# Tuning a nanobody against an XRE family transcriptional regulator

The target is an XRE family transcriptional regulator from Macrococcus.

Target sequence: MDNAQIMAAIKYHRENLGYTSSEVADAIGYDVSKYSRLENNKQPILGSEMVSIAQLFNMTLDELIHIPTRKR

Starting nanobody, numbered sequentially along the chain: EVQLQASGGGLVQPGGSLRLSCAASGITFSDAYMSWYRQAPGKQREVVATINTGGRTNYQDSVEGRFTISRDMAKNTVYLQMNSLKPEDTAVYFCNAVIIGGGILNYWGQGTQVTVSS

All structures and binding effects described here are computed predictions, and none has been measured.

## Trial 1: Y33->F

In the starting design, our first baseline, Y33 in the binder's CDR1 rests against target Y19 and E23. Is Y33->F expected to increase affinity?

Prediction: No; little change is expected, and the baseline stays.

F33 keeps both contacts and adds target G18, while binder I104 picks up target A27. The tyrosine hydroxyl appears dispensable.

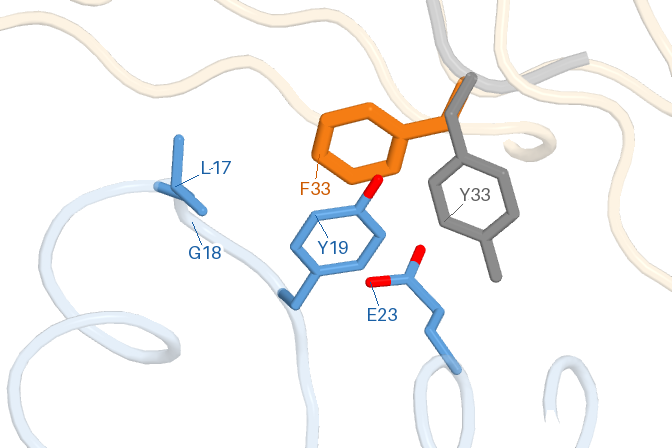
Y33->F beside target G18, Y19 and E23, with the old side chain gray, the new one orange and target residues blue. These views use one predicted model apiece and draw its polar contacts as dashes; the discussion ignores those that don't recur across predictions.

## Trial 2: V98->R

Binder V98, in CDR3, only grazes target L56 and N58. Gain, loss or no change from V98->R?

Prediction: Loss, so valine stays.

The variant has no reliably modelled binding position. A long, charged arginine may be hard to accommodate beside the nonpolar target L56.

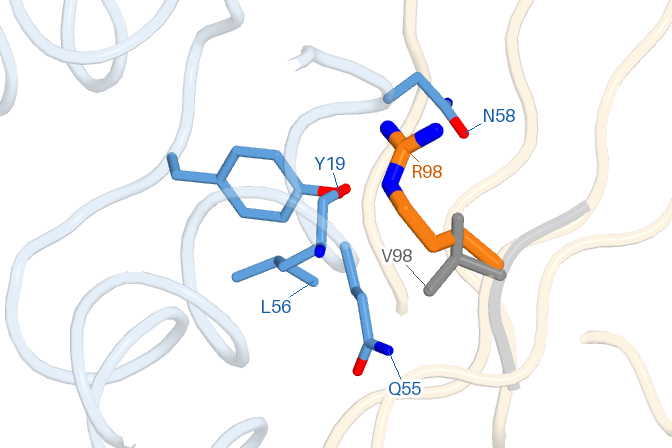
V98->R overlaid on the baseline pose, near target Y19, L56 and N58.

## Trial 3: N106->T

Binder N106, in CDR3, hydrogen-bonds to target N58 and the backbone of target Q55. Would ordering N106->T give me a better binder than I have now?

Prediction: No, a roughly equivalent one, so the mutation is not kept.

T106 retains the bond to target N58 and loses the one to Q55, which suggests that the backbone bond contributes little.

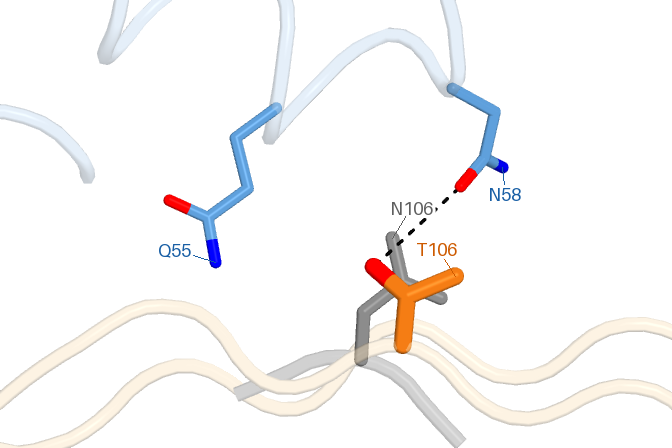
N106->T beside target Q55 and N58.

## Trial 4: Y33->L and V98->P

Binder Y33 lies against target Y19 and E23, and V98 brushes target L56 and N58. What is the expected affinity change for Y33->L with V98->P?

Prediction: A decrease, and neither mutation is kept.

The modelled complex becomes uncertain. Leucine removes an aromatic face and proline constrains the CDR3 backbone, so either could be responsible.

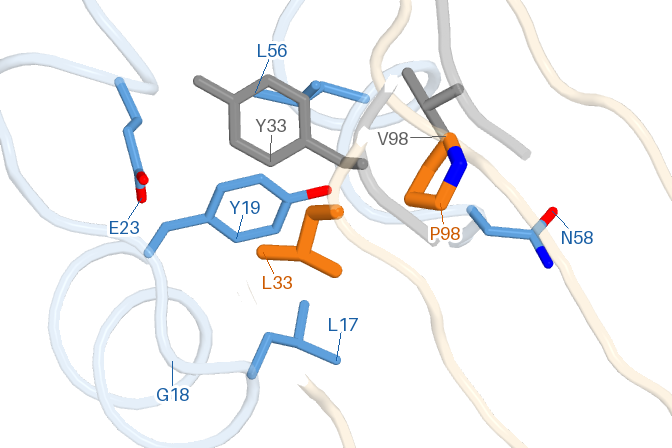
Y33->L and V98->P with target Y19, E23, L56 and N58.

## Trial 5: Y33->E

The ring of binder Y33 touches target Y19 and E23. Is Y33->E expected to strengthen binding?

Prediction: No; weaker binding is expected, and tyrosine stays.

No dependable pose emerges. Glutamate gives up the ring and would bring negative charge near target E23, both plausible costs.

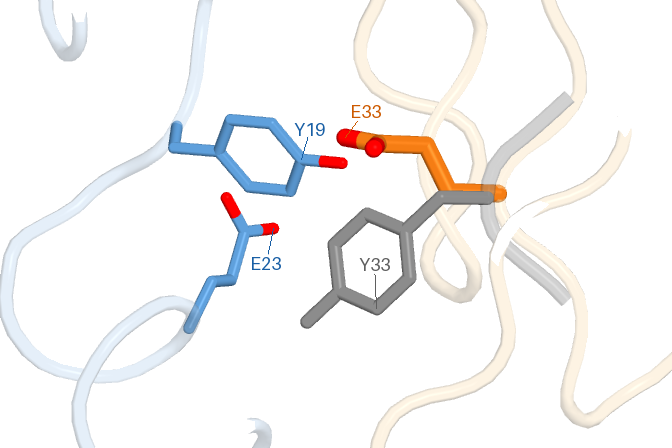
Y33->E overlaid on the baseline pose, beside target Y19 and E23.

## Trial 6: N58->D and N96->G

The binder's own N58, in CDR2, hydrogen-bonds to the backbone of target N16 and touches target L17 and G18. Binder N96, in CDR3, hydrogen-bonds to the target's N58. Gain, loss or no change from N58->D with N96->G?

Prediction: Loss, so both asparagines stay.

The new contacts cannot be established. Aspartate lacks the amide's hydrogen-bond donor and glycine has no side chain, so either mutation could break a polar link.

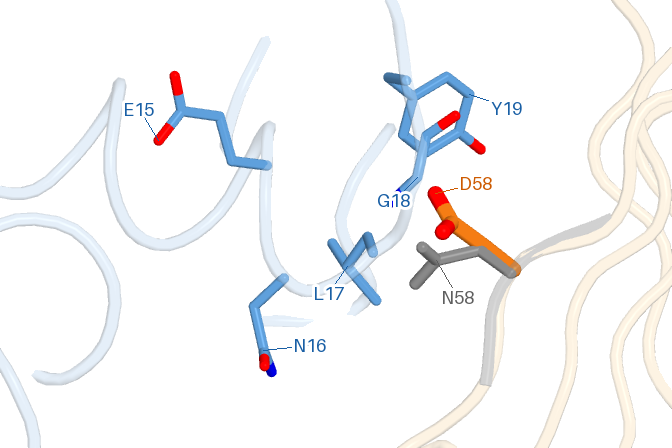
Binder N58->D overlaid on the baseline pose, near target N16, L17 and G18.

## Trial 7: N52->E

Binder N52, in CDR2, sits against target E23 and hydrogen-bonds to it. Would ordering N52->E give me a better binder?

Prediction: No, a worse one, and the baseline stands.

The variant's placement is uncertain. Replacing a hydrogen-bond donor with a longer, acidic side chain probably sets up repulsion with target E23.

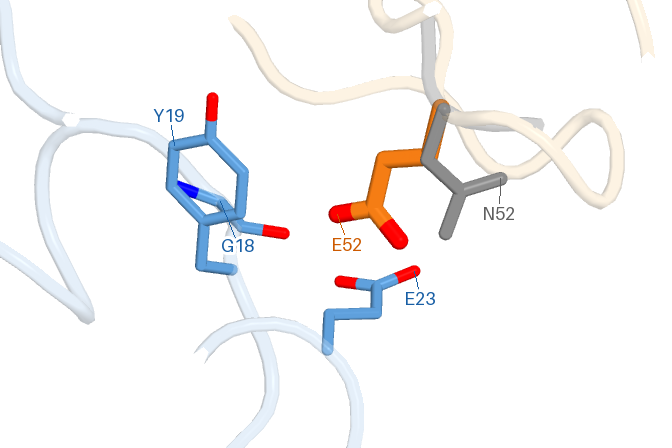
N52->E overlaid on the baseline pose, near target G18, Y19 and E23.

## Trial 8: F29->V and Y33->F

In the binder's CDR1, F29 makes no consistent contact with the target, while Y33 meets target Y19 and E23. What is the expected affinity change for F29->V with Y33->F?

Prediction: An increase. The double mutant becomes the baseline.

V29 also lacks a consistent contact, and F33 lies against target G18 and Y19. In CDR3, I100 gains target D26, I104 trades target S52 for A27, and N106 loses its bond to the backbone of target Q55.

Since Y33->F alone changes little, F29->V seems to matter, by itself or together with F33. It may alter how CDR1 sits, but its contacts offer no explanation.

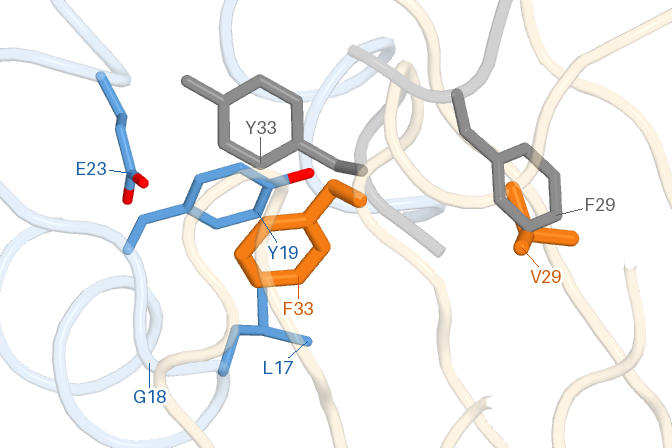
F29->V and Y33->F with target G18, Y19 and E23.

## Trial 9: F33->K

Binder F33 now covers target G18 and Y19. Is F33->K expected to increase affinity?

Prediction: No; a large decrease is expected, and F33 stays.

No convincing complex is modelled. Although lysine could in principle pair with nearby target E23, this patch seems to need a flat ring more than a complementary charge.

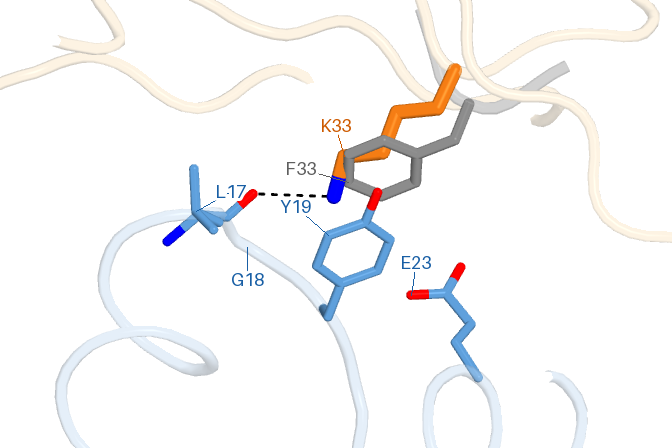
F33->K beside target G18, Y19 and E23.

## Trial 10: F33->I and V98->D

Binder F33 contacts target G18 and Y19, while V98 skims target Y19, L56 and N58. Gain, loss or no change from F33->I with V98->D?

Prediction: A large loss, so both are discarded.

The binding geometry is unresolved. Losing the ring, burying an acid near target L56, or both could account for the result.

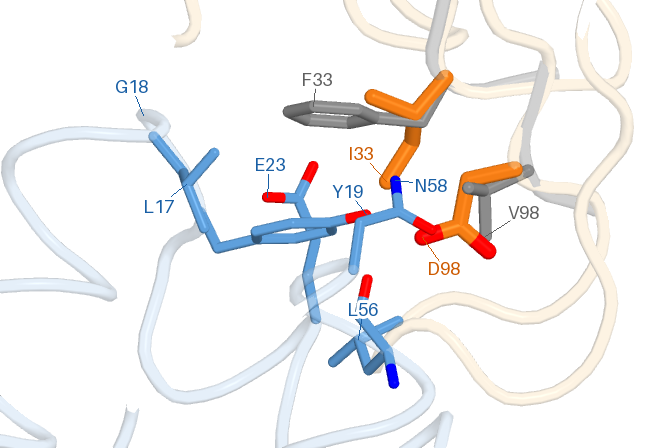
F33->I and V98->D overlaid on the baseline pose, with target G18, Y19, L56 and N58.

## Trial 11: F33->L and I100->L

Binder F33 rests on target G18 and Y19, and I100, in CDR3, on target D26, A27 and L56. Would ordering F33->L with I100->L give me a better binder?

Prediction: No, a worse one, and neither is kept.

The variant cannot be placed with confidence. Both positions remain hydrophobic, so shape probably matters at one or both.

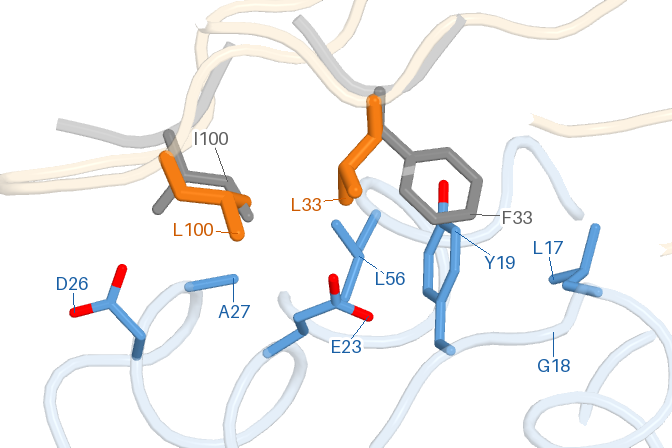
F33->L and I100->L with target G18, Y19, D26, A27 and L56.

## Trial 12: F33->L and I104->V

Binder I104, in CDR3, nestles against target A27 and L56, while F33 meets target G18 and Y19. What is the expected affinity change for F33->L with I104->V?

Prediction: A large decrease, leaving the baseline unchanged.

There is no trustworthy pose to inspect. Both mutations shrink nonpolar side chains and may leave gaps, but their effects cannot be separated here.

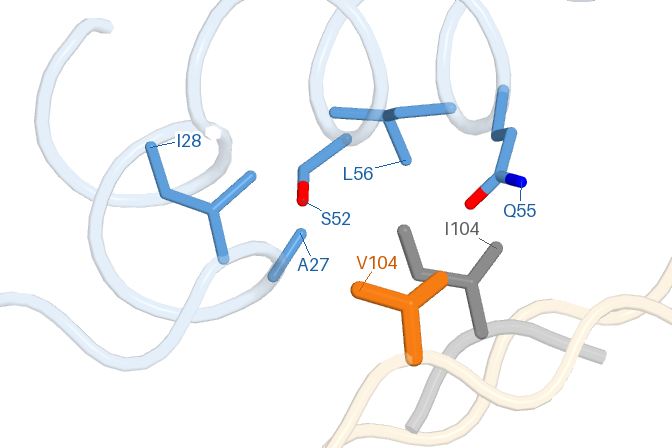
I104->V beside target A27, S52, Q55 and L56.

## Trial 13: N52->D

Binder N52 hydrogen-bonds to target E23. Is N52->D expected to increase affinity?

Prediction: No; a decrease is expected, so the mutation is dropped.

The modelled arrangement is unreliable. Aspartate is about the size of asparagine, which points to charge repulsion or the missing donor as the likely cost.

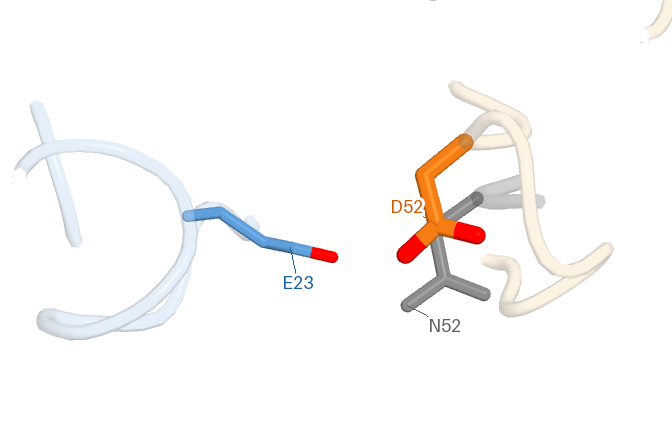
N52->D beside target E23.

## Trial 14: R56->N

In this baseline, binder R56, in CDR2, forms a salt bridge with target E23 and a hydrogen bond to the backbone of target G18. Gain, loss or no change from R56->N?

Prediction: Essentially no change, and arginine stays.

N56 makes no lasting contact with the target, so the contacts alone do not explain the tie. Perhaps the arginine's interactions barely repay the cost of displacing water and immobilizing a flexible side chain.

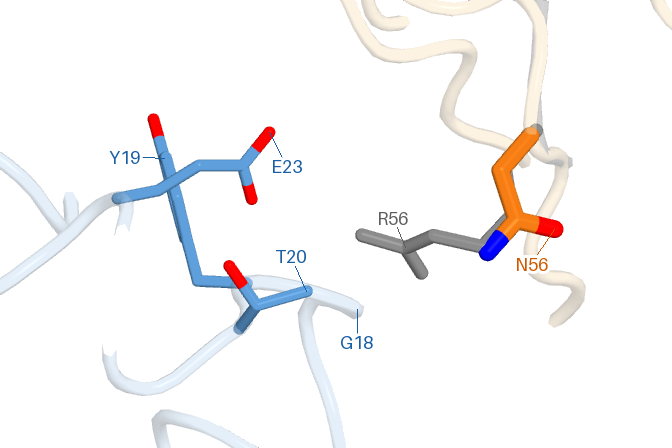
R56->N near target G18, Y19, T20 and E23.

## Trial 15: V98->I

Binder V98 makes only glancing contact with target Y19, L56 and N58. Would ordering V98->I give me a better binder?

Prediction: No, an equivalent one, so valine remains.

I98 reaches target L56 more fully, and binder framework residue Y37 adds packing against target N58. The site seems to tolerate one more carbon, but extra contact need not improve predicted affinity.

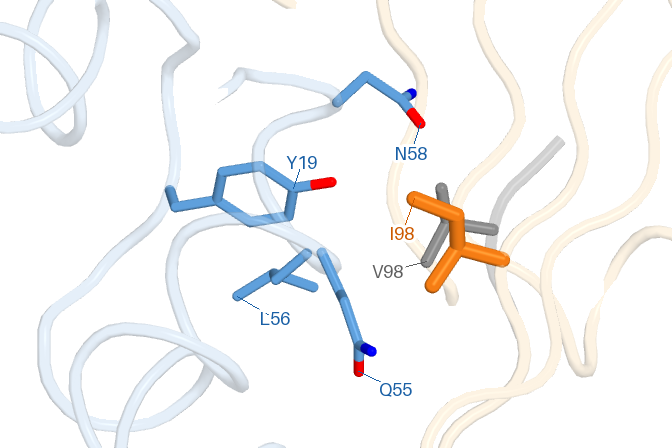
V98->I beside target Y19, L56 and N58.

## Trial 16: N52->S

The amide of binder N52 is hydrogen-bonded to target E23. What is the expected affinity change for the N52->S variant?

Prediction: A large increase. N52->S joins F29->V and Y33->F in the baseline.

Binder S52 loses that bond and only just reaches target E23, so the contacts do not account for the gain. A small, neutral side chain may relieve crowding beside E23 without the repulsion that aspartate or glutamate would bring.

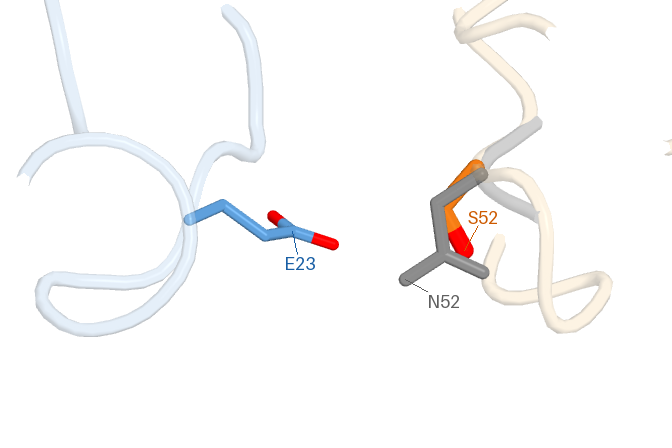
Binder N52->S beside target E23.

## Trial 17: N106->S

Binder N106 still hydrogen-bonds to target N58. Is N106->S expected to increase affinity?

Prediction: Yes, an increase is expected, and N106->S enters the baseline.

S106 preserves the bond, while binder I100 loses contact with target D26. Serine may make the same link with less crowding. Threonine, neutral on an earlier baseline, carries an extra methyl group that could cancel this advantage.

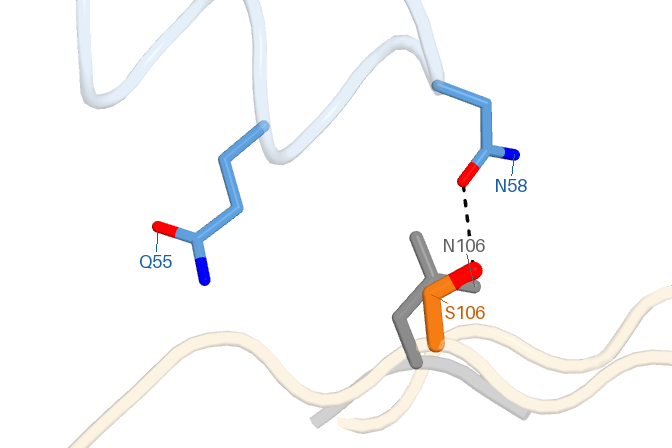
N106->S beside target Q55 and N58.

## Trial 18: V98->M and I100->L

Binder V98 lightly touches target Y19, L56 and N58, and I100 leans on target A27 and L56. Gain, loss or no change from V98->M with I100->L?

Prediction: A large loss, so neither is carried forward.

No clear binding mode emerges. Both mutations remove branching next to the backbone, and either might disturb the fit of CDR3 around target L56.

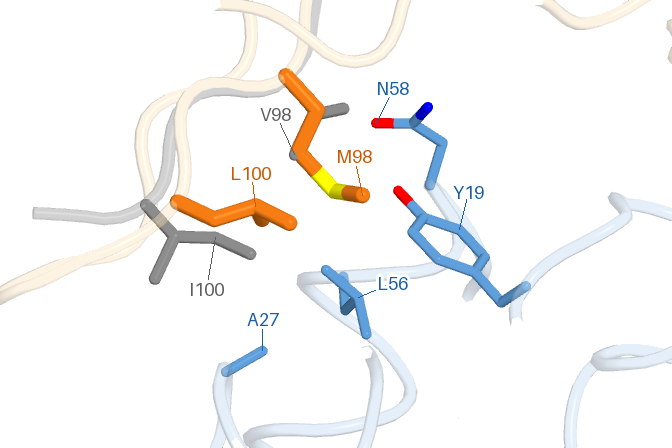
V98->M and I100->L overlaid on the baseline pose, with target Y19, A27, L56 and N58.

## Trial 19: S52->D

Binder S52 makes only faint contact with target E23. Would ordering S52->D give me a better binder?

Prediction: No, a much worse one, and serine stays.

The variant's position on the target is uncertain. As with the earlier acidic mutations here, repulsion from target E23 is the likely cause.

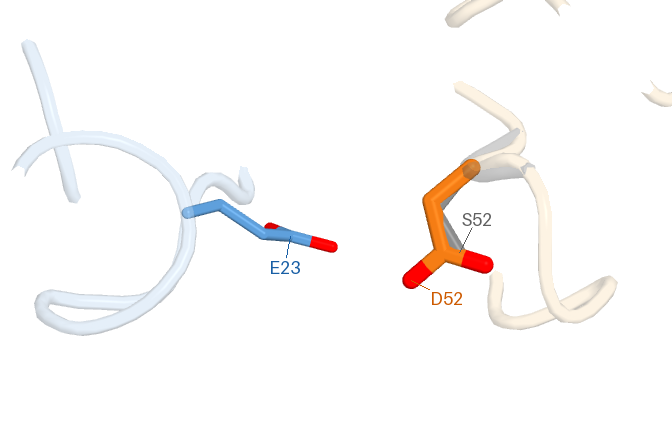
Binder S52->D overlaid on the baseline pose, beside target E23.

## The final design and what the target wants

The best design carries F29->V, Y33->F, N52->S and N106->S. It is predicted to bind far better than the starting nanobody, and its interface is modelled with confidence.

Final sequence: EVQLQASGGGLVQPGGSLRLSCAASGITVSDAFMSWYRQAPGKQREVVATISTGGRTNYQDSVEGRFTISRDMAKNTVYLQMNSLKPEDTAVYFCNAVIIGGGILSYWGQGTQVTVSS

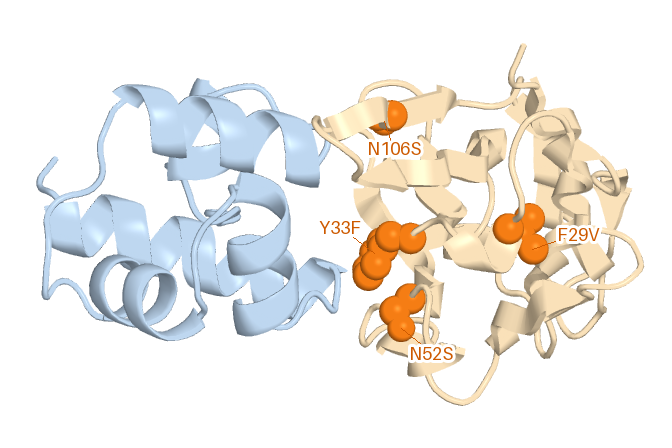
The final complex, with the target pale blue, the binder pale orange and side chains that differ from the start as orange spheres.

Along target N16 to E23, the predictions favor an aromatic ring at binder position 33, lying on target G18 and Y19. Binder V47, T50 and N58 gather around target L17, with T50 and N58 also hydrogen-bonding to the target backbone. Next to target E23, small, neutral serine is the preferred residue among those tried at binder position 52, whereas the salt bridge from binder R56 appears optional. V29 is favored alongside F33, despite having no steady contact.

On the neighboring surface, the predictions favor keeping branched hydrophobic residues in CDR3: I100 against target A27 and L56, I104 against target S52, Q55 and L56, and valine or isoleucine at position 98. The case for I100 and I104 is less certain, since each is mutated only in pairs. Target N58 takes hydrogen bonds from binder Y37, N96 and S106 and rests against binder W108, with compact serine the favored partner at 106.

The predictions argue against acids at binder position 52, either charge at 33, and arginine at 98. Aliphatic replacements at 33, and proline, aspartate or methionine at 98, also fare poorly, as does replacing binder N58 and N96 together, though double mutants leave the individual causes open.